# A nanobody against an Eggerthellales rhodanese domain

The target is a rhodanese domain-containing protein from Eggerthellales.

Target sequence: MAAQIVDAQFVRSHIGKLPIIDVRPAELYDEGHIPTAINVCVADFDRYGAEEADEFSKECRRHAFTEECPIIVYCQVGRHAKQACDLLEAEGYQHLYLYLGSFDDWASDPENPIEK

Starting nanobody, numbered sequentially along the chain: QVQLQESGGGLVQAGGSLRLSCAASGTIGSIVIMGWYRQAPGKERELVAGIFIGGVTRYADSVKGRFTISRDNAKNTVYLQMNSLKPEDTAVYYCAVYVQGAYNPRTYSKYWGQGTQVTVSS

A model of the two together, with the target as the first chain:
Amino acid sequence: MAAQIVDAQFVRSHIGKLPIIDVRPAELYDEGHIPTAINVCVADFDRYGAEEADEFSKECRRHAFTEECPIIVYCQVGRHAKQACDLLEAEGYQHLYLYLGSFDDWASDPENPIEK
Amino acid sequence: QVQLQESGGGLVQAGGSLRLSCAASGTIGSIVIMGWYRQAPGKERELVAGIFIGGVTRYADSVKGRFTISRDNAKNTVYLQMNSLKPEDTAVYYCAVYVQGAYNPRTYSKYWGQGTQVTVSS
């Protein structure tokens, strides 16, 4: 299934209801992230070969994110989140929600909660 | 201040079953996520299973099909039914919860239990 594109309102109303992954580098995640989000970083989405895709998929499974799991995916600006969703879709993930605006959009509204 | 009380750990033979419980008390807000983590000696803590307030569950691959997570929202209690236990399941099991604040519902806080030992003998 193709990832469903969602906005900040969808994400805000689903904190604690759907799992959220932050695919940014750990340093950015540690500075602030969407509440309840788990960091699952891939070192270079622009160069994903079989080995890098396997490592990202293994890391998702280590955090118990499996094919039947509904998952909200975001990054800093949306590009890497789209790439992560494409990888997960190819691995058989069926319920992906792509937060395309990602953390830049989230942080632009001071009413949105940020966890550190 | 939220307090988490884990129970149900112990020593069991391989192939046996245990049921872990974690009761949360002192919450003023809504418990939106409850989960179980485990840590074996010399290893990093790992997620075993999680359950979201809407009923979505997550399981580590190593326990899928053998463990079942459930929650009783009236009692603020999460359970982990552990069947077909293996020696590799031996670890300290920790309960964790996320609480959405009652006074500021944009606030979320994470709390951890002290852990309960599960030992599976061969």
């Amino acid at each position: 299934m193709a990832a469903q594109i969602v906005d900040a309102q969808f994400v805000r109303s689903h904190i604690g209801k759907l799992p959220i992954i932050d695919v940014r580098p750990a340093e950015l995640y540690d500075e602030g992230h969407i509440p309840t989000a788990i960091n699952v970083c891939v070192a270079d989405f622009d160069r994903y070969g079989a080995e890098e895709a396997d490592e990202f998929s293994k890391e998702c499974r280590r955090h118990a994110f499996t094919e039947e799991c509904p998952i909200i995916v975001y990054c800093q600006v949306g590009r890497h989140a789209k790439q992560a969703c494409d990888l997960l879709e190819a691995e058989g993930y069926q319920h992906l929600y792509l937060y395309l605006g990602s953390f830049d959009d989230w942080a632009s509204d001071p009413e949105n909660p940020i966890e550190k | 201040q939220v307090q988490l009380q884990e129970s149900g750990g112990g020593l069991v033979q391989a192939g046996g079953s245990l049921r872990l419980s974690c009761a949360a008390s002192g919450t003023i807000g809504s418990i939106v996520i409850m989960g179980w983590y485990r840590q074996a000696p010399g290893k990093e803590r790992e997620l075993v299973a999680g359950i979201f307030i809407g009923g979505v569950t997550r399981y580590a691959d190593s326990v899928k099909g053998r463990f079942t997570i459930s929650r009783d929202n009236a009692k603020n209690t999460v359970y982990l039914q552990m069947n077909s236990l293996k020696p590799e399941d031996t670890a300290v099991y920790y309960c964790a919860v996320y609480v959405q604040g009652a006074y500021n519902p944009r606030t979320y806080s994470k709390y951890w239990g002290q852990g309960t030992q599960v030992t599976v003998s061969s």

All structures and effects described here are predictions from a model, with no experimental testing behind them.

## The target's Gly16 loop and its surroundings

Variant 1 combines p.Val32His in CDR1 with p.Phe52Lys in CDR2, and the predicted effect is strongly negative. In the starting design, the binder's Val32 rests against target Gly16, while its Phe52 lies along the target loop from Gly16 to Pro19. The variant has no reliable pose, so its contacts are unknown. Lysine may be a poor replacement for a flat ring, particularly beside the positive charge of target Lys17.

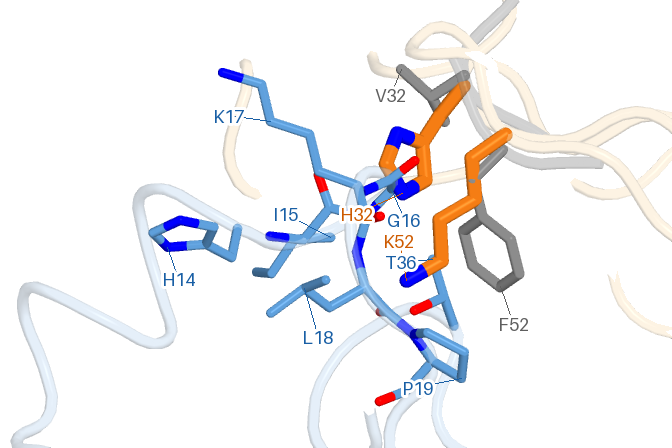
Substitutions p.Phe52Lys and p.Val32His laid onto the earlier pose near target Gly16 to Pro19, with old side chains gray, new ones orange and target residues blue. Only one of the repeated predictions is pictured each time, with dashes for its possible hydrogen bonds; the description keeps to bonds found in a majority of the models.

Variant 2 makes p.Thr57Ala and p.Arg58Glu in CDR2, with a large negative predicted effect. The binder's Thr57 only grazes target Cys69, but Arg58 lies against target Pro19, Ala64, Phe65 and Cys69 and hydrogen-bonds to the backbone of His63. Glutamate is shorter and cannot donate that bond, which may explain why the complex is no longer modelled with confidence.

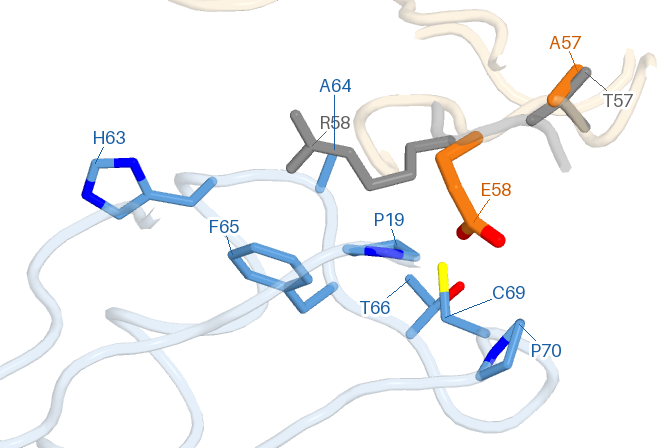
Substitutions p.Arg58Glu and p.Thr57Ala laid onto the earlier pose near target Pro19, His63, Phe65 and Cys69.

Variant 3 pairs p.Phe52Ser with p.Tyr108Phe in CDR3. The predicted effect is sharply negative, and no dependable pose emerges. Serine offers little surface to the loop that the binder's Phe52 covers. Phenylalanine at 108 keeps the ring that meets target Ile15 and Pro35 but lacks the hydroxyl. Either change could contribute.

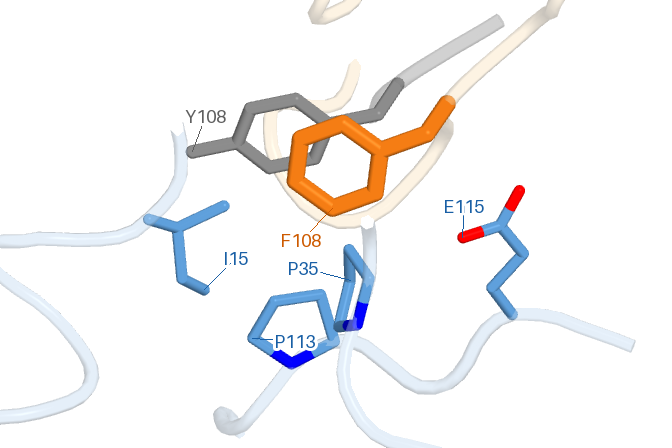
Substitution p.Tyr108Phe laid onto the earlier pose near target Ile15 and Pro35.

## The flanks of the interface in CDR2 and CDR3

Variant 4 introduces p.Ile53Leu and p.Tyr59Gln in CDR2, and the predicted effect is positive. The binder's Ile53 merely brushes target Gly16 and Lys17, whereas Leu53 forms a backbone-to-backbone hydrogen bond with Gly16. Leucine branches farther from the main chain, which may let the backbones approach. Position 59 stays peripheral, skimming target Ala64 and now Thr66. Elsewhere, binder Arg106 gains a hydrogen bond to the backbone of target Pro110 and is no longer near the like charge of target Arg12. The pair shares the credit, and this variant becomes the running best.

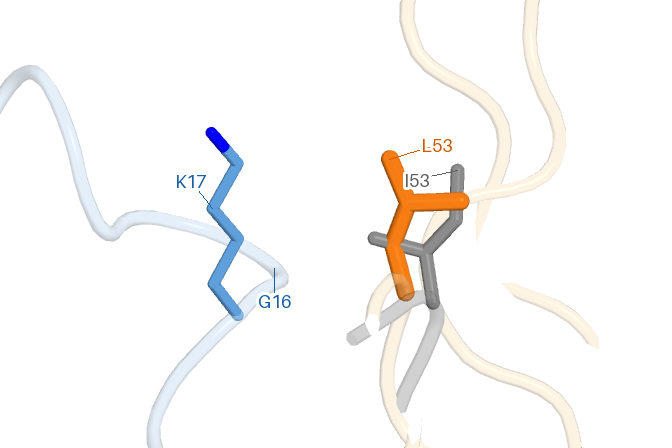
Substitution p.Ile53Leu beside target Gly16 and Lys17.

Variant 5 changes CDR3 with p.Arg106Lys and p.Tyr108Leu; the predicted effect is heavily negative. In the running best, binder Arg106 lies against target Glu111 and Pro113, forms a salt bridge with Glu111 and hydrogen-bonds to the backbones of Pro110 and Glu111. Lysine keeps the charge but lacks the broad guanidinium group suited to such a network, and leucine removes the ring beside target Ile15 and Pro35. The variant cannot be placed reliably.

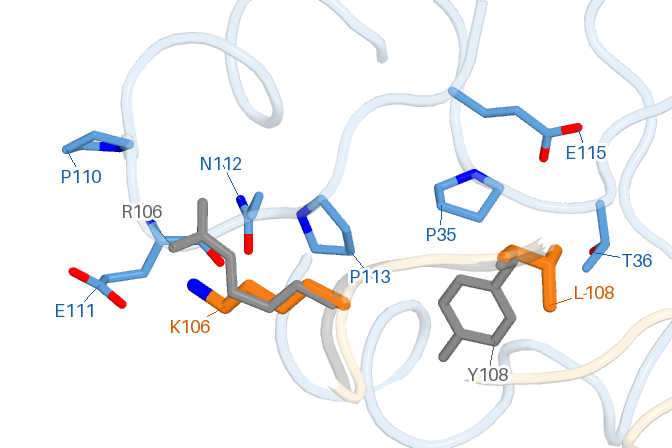
Substitutions p.Arg106Lys and p.Tyr108Leu laid onto the earlier pose near target Pro35, Pro110, Glu111 and Pro113.

## Nonpolar contacts across the CDRs

With p.Val32His and p.Phe52Val, variant 6 has a strongly negative predicted effect. Valine keeps binder position 52 hydrophobic but is probably too short to span target Gly16 to Pro19. As in variant 1, the pose is uncertain, and since both carry histidine at 32, facing target Gly16, that substitution could also be responsible.

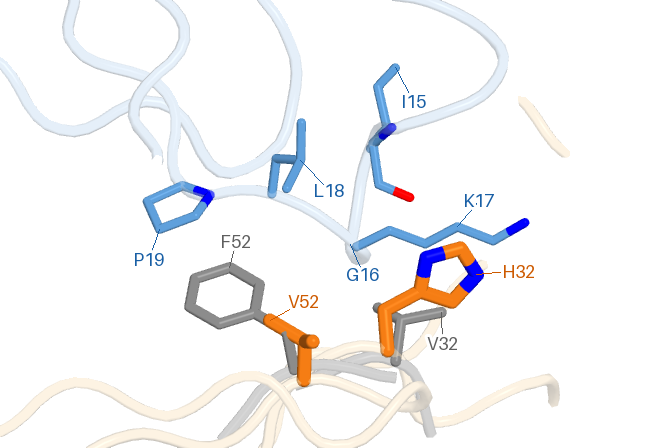
Substitutions p.Phe52Val and p.Val32His laid onto the earlier pose near target Gly16 to Pro19.

Variant 7 joins p.Ile33Thr in CDR1 to p.Tyr108Phe, and the predicted effect is negative by a wide margin. The binder's Ile33 sits against target Gly16 and Thr36, and the smaller, more polar threonine may fill that space less well. With no trustworthy pose, this cannot be separated from the loss of the hydroxyl at binder position 108.

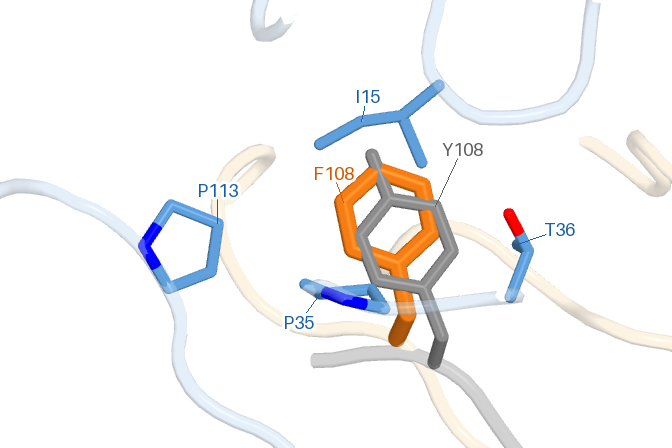
Substitution p.Tyr108Phe near target Ile15, Pro35 and Thr36.

Variant 8 carries p.Val56Ile in CDR2 and p.Tyr108Leu. Its predicted effect is large and negative. Binder Val56 nestles against target Pro19 and Pro70, whose rigid rings may leave little room for an extra carbon. Leucine may also cover target Ile15 and Pro35 less well than tyrosine. Both explanations are tentative, as the model settles on no clear arrangement.

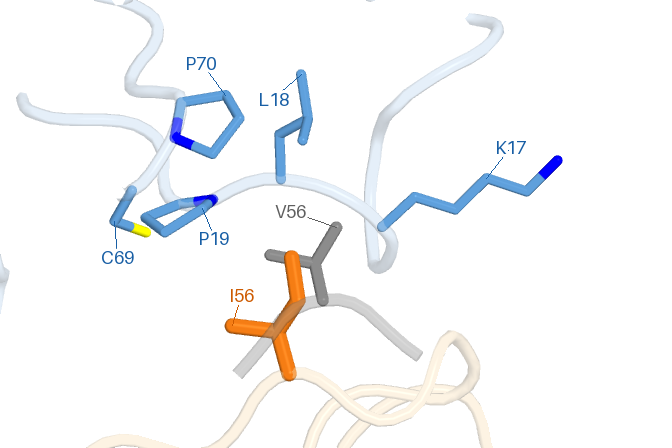
Substitution p.Val56Ile near target Pro19 and Pro70.

For variant 9, p.Val32Phe and p.Ile33Val in CDR1, the predicted effect is severely negative. Both original residues touch target Gly16, and Ile33 also reaches Thr36. Glycine has no side chain, so its partners lie close to the backbone, where a bulkier residue at 32 and a shorter one at 33 could spoil the fit. No reliable pose is available to check this.

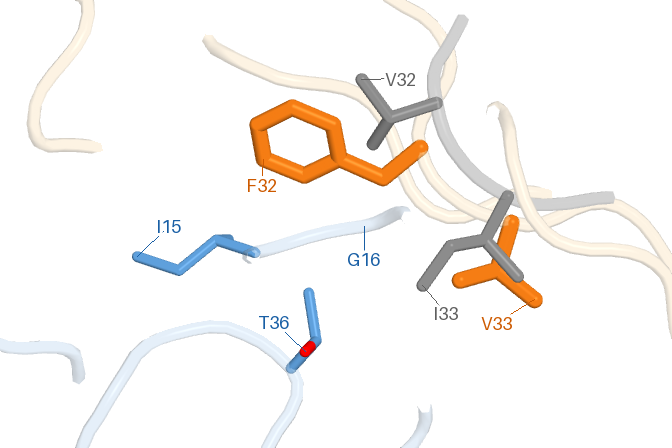
Substitutions p.Val32Phe and p.Ile33Val near target Gly16 and Thr36.

## The binder's arginines and the target backbone

Variant 10 combines the reversion p.Leu53Ile with p.Arg106Met, for a strongly negative predicted effect. Binder Ile53 again only skims target Gly16 and Lys17, and the backbone hydrogen bond disappears, supporting its link to leucine. Met106 keeps the contact with target Pro113, but this uncharged side chain loses the salt bridge to Glu111 and the bonds to the Pro110 and Glu111 backbones. Binder framework residue Leu47 also loses contact with target Ala64. The missing polar bonds plausibly explain the decline.

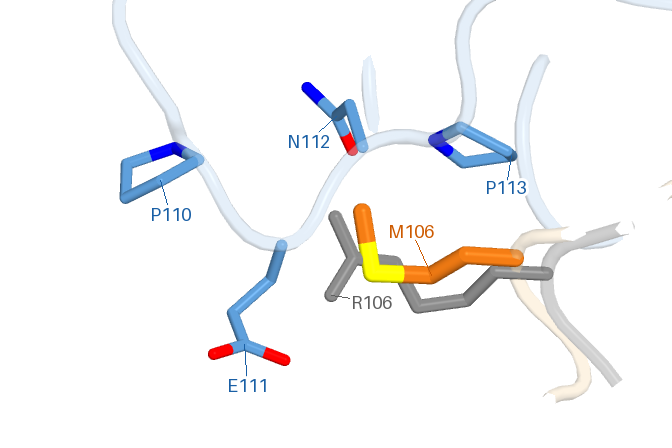
Substitution p.Arg106Met near target Pro110, Glu111 and Pro113.

Variant 11 makes p.Ile33Ala and p.Arg58Lys. The predicted effect is steeply negative, with the pose left unresolved. Alanine removes most of the side chain that meets target Gly16 and Thr36. Lysine preserves the charge of binder Arg58 but may not reproduce its fit against target Pro19, Phe65 and Cys69 while also reaching the backbone of His63.

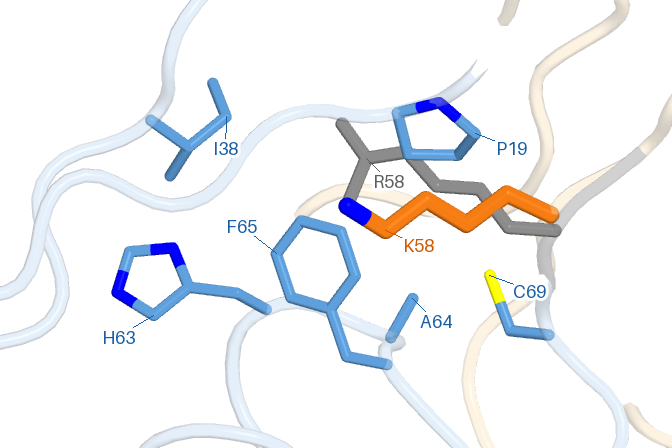
Substitution p.Arg58Lys laid onto the earlier pose near target Pro19, His63, Phe65 and Cys69.

## CDR2 around the target's Pro19

Variant 12 brings together p.Phe52Leu and p.Val56Glu, and the predicted effect is very negative. Leucine lacks the flat face that binder Phe52 presents to target Gly16 to Pro19. Glutamate puts a charge where Val56 meets target Pro19 and Pro70, which cannot compensate for the water it would shed. Either might explain the absence of a credible pose.

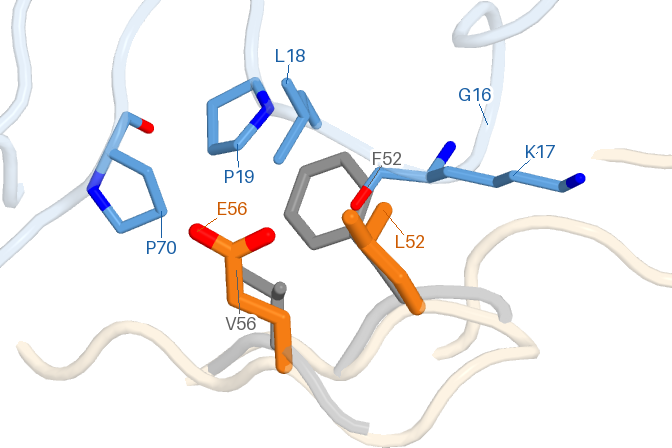
Substitutions p.Phe52Leu and p.Val56Glu laid onto the earlier pose near target Gly16 to Pro19 and Pro70.

Variant 13 brings together p.Phe52Tyr and the reversion p.Gln59Tyr, and the predicted effect is strongly positive. Binder Tyr52 covers target Gly16 to Pro19 as phenylalanine does, with no hydrogen bond apparent for its hydroxyl. Tyr59, like Gln59, just brushes target Ala64 and Thr66. Binder Lys64 regains a hydrogen bond to target Thr66 seen in the starting design, while Arg58 loses contact with target Cys69 and Arg106 its bond to target Pro110. These contacts do not explain so large a gain. The variant becomes the running best, carrying Tyr52, Leu53 and Tyr59 forward.

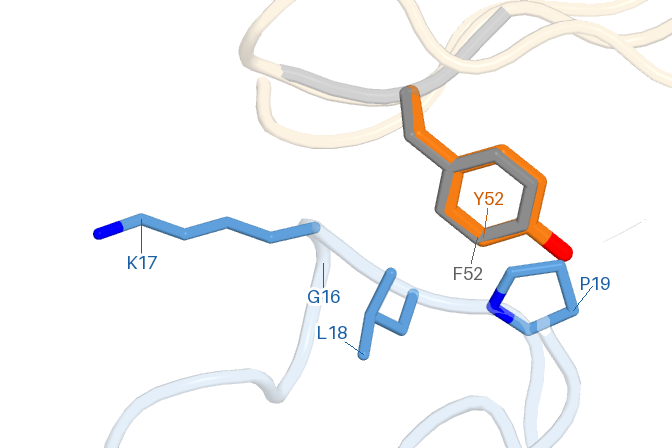
Substitution p.Phe52Tyr beside target Gly16, Lys17, Leu18 and Pro19.

In variant 14, p.Val56Ser and the CDR3 substitution p.Tyr98Phe have a large negative predicted effect. Binder Ser56 loses valine's snug fit against target Pro19 and Pro70, and only grazes Lys17, Leu18 and Pro70. Binder Tyr98 touches target Thr36 and Glu115 and hydrogen-bonds to the latter; Phe98, lacking the hydroxyl, keeps only Thr36. Both nonpolar and polar losses may contribute.

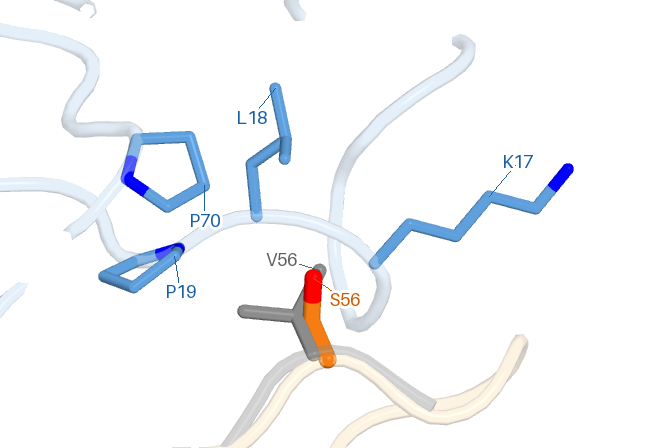
Substitution p.Val56Ser near target Lys17, Leu18, Pro19 and Pro70.

Variant 15 pairs p.Ile33Val with the reversion p.Tyr52Phe. The predicted effect is again strongly negative. Binder Val33 still meets target Gly16 but no longer reaches Thr36, while Phe52 keeps the same loop contacts as tyrosine. Binder Arg58 trades target Pro19 for Ile38, and Tyr108 picks up target Pro113. The result fits a preference for tyrosine at 52, although the shortened residue at 33 could also account for it.

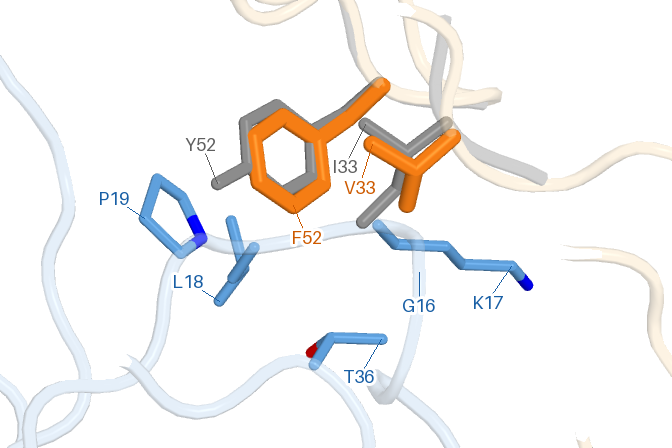
Substitutions p.Tyr52Phe and p.Ile33Val near target Gly16 to Pro19 and Thr36.

## The binder's aromatic contacts

Variant 16 makes p.Tyr98Phe and p.Tyr108Val, whose joint predicted effect is heavily negative. Binder Phe98 again keeps target Thr36 and loses Glu115, including the hydrogen bond. Val108 retains target Pro35 but falls short of Ile15. The tyrosines appear useful for their reach, and at 98 for the hydroxyl as well.

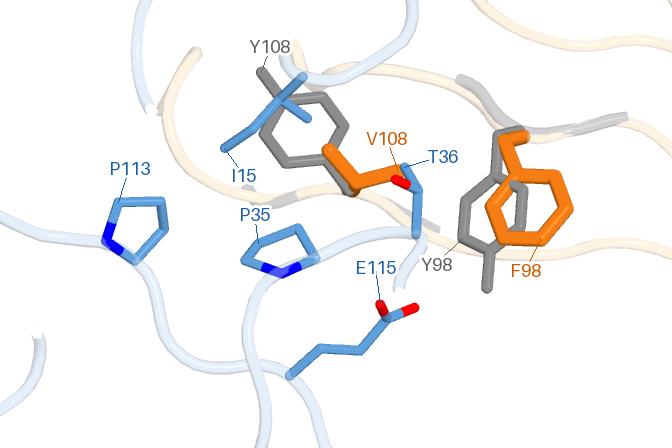
Substitutions p.Tyr108Val and p.Tyr98Phe near target Ile15, Pro35, Thr36 and Glu115.

With p.Tyr52Leu and p.Tyr98Asn, variant 17 shows a sharply negative predicted effect and yields no convincing pose. Leucine removes the ring lying along target Gly16 to Pro19. Asparagine can form hydrogen bonds, but is probably too short to reach target Glu115 while covering Thr36 as binder Tyr98 does.

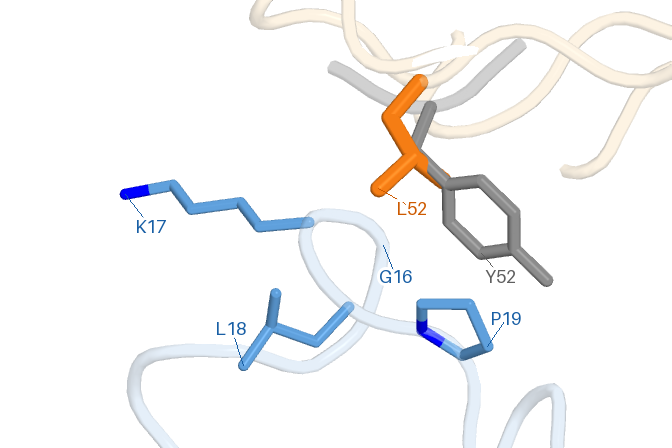
Substitution p.Tyr52Leu laid onto the earlier pose near target Gly16 to Pro19.

Variant 18 introduces p.Tyr52Trp and p.Val56Gln, and the predicted effect is strongly negative. Tryptophan is aromatic but may be too broad for the site along target Gly16 to Pro19. Glutamine is longer and more polar than the valine that meets target Pro19 and Pro70. The pose is too uncertain to distinguish these explanations.

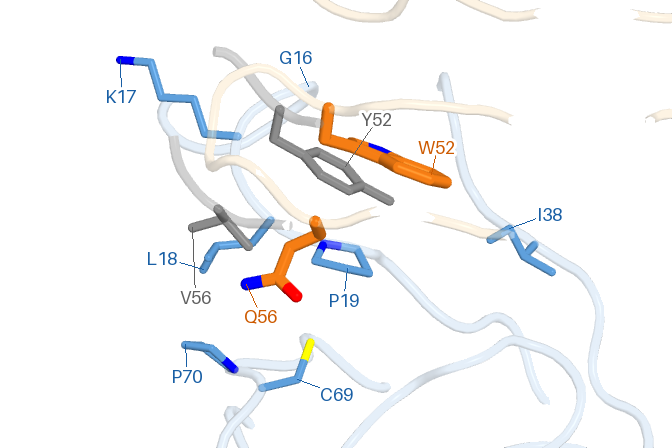
Substitutions p.Tyr52Trp and p.Val56Gln near target Gly16 to Pro19 and Pro70.

## The whole interface

The best design overall is variant 13, which has a confidently modelled interface and is predicted to be far better than the start. It differs only by p.Phe52Tyr and p.Ile53Leu, since position 59 has returned to tyrosine.

Final sequence: QVQLQESGGGLVQAGGSLRLSCAASGTIGSIVIMGWYRQAPGKERELVAGIYLGGVTRYADSVKGRFTISRDNAKNTVYLQMNSLKPEDTAVYYCAVYVQGAYNPRTYSKYWGQGTQVTVSS

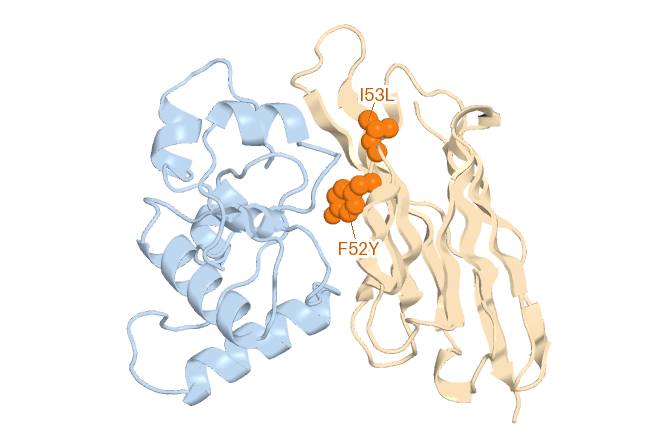
The whole final complex, with the target pale blue, the binder pale orange and the side chains that differ from the start as orange spheres.

## What this target wants from a binder

The site consists mostly of loops. Because every variant changes a pair of residues, preferences at single positions are inferences.

Along target Gly16 to Pro19, the predictions favor tyrosine at binder position 52 and leucine at 53, which bonds to the Gly16 backbone and lies against Lys17. They favor closely fitting aliphatic residues nearby: Val32 against target Gly16, Ile33 reaching Thr36, and Val56 against Pro19 and Pro70.

In CDR3, they favor Tyr98 for its hydrogen bond to target Glu115, Tyr108 for spanning Ile15 and Pro35, and Arg106 for its salt bridge and backbone bond to Glu111. In CDR2, they favor Arg58, which meets target Pro19 and Phe65 and bonds to the His63 backbone. The binder's framework adds salt bridges, from Asp61 to the target's helical Arg61 and from Lys64 to target Glu68, though neither position is varied here.

The predictions argue against nonaromatic or oversized residues at binder position 52, rings at 32, shorter side chains at 33, and polar or larger ones at 56. Even conservative exchanges, such as lysine for arginine at 58 or 106 and phenylalanine for tyrosine at 98 or 108, appear only in variants predicted to be much worse.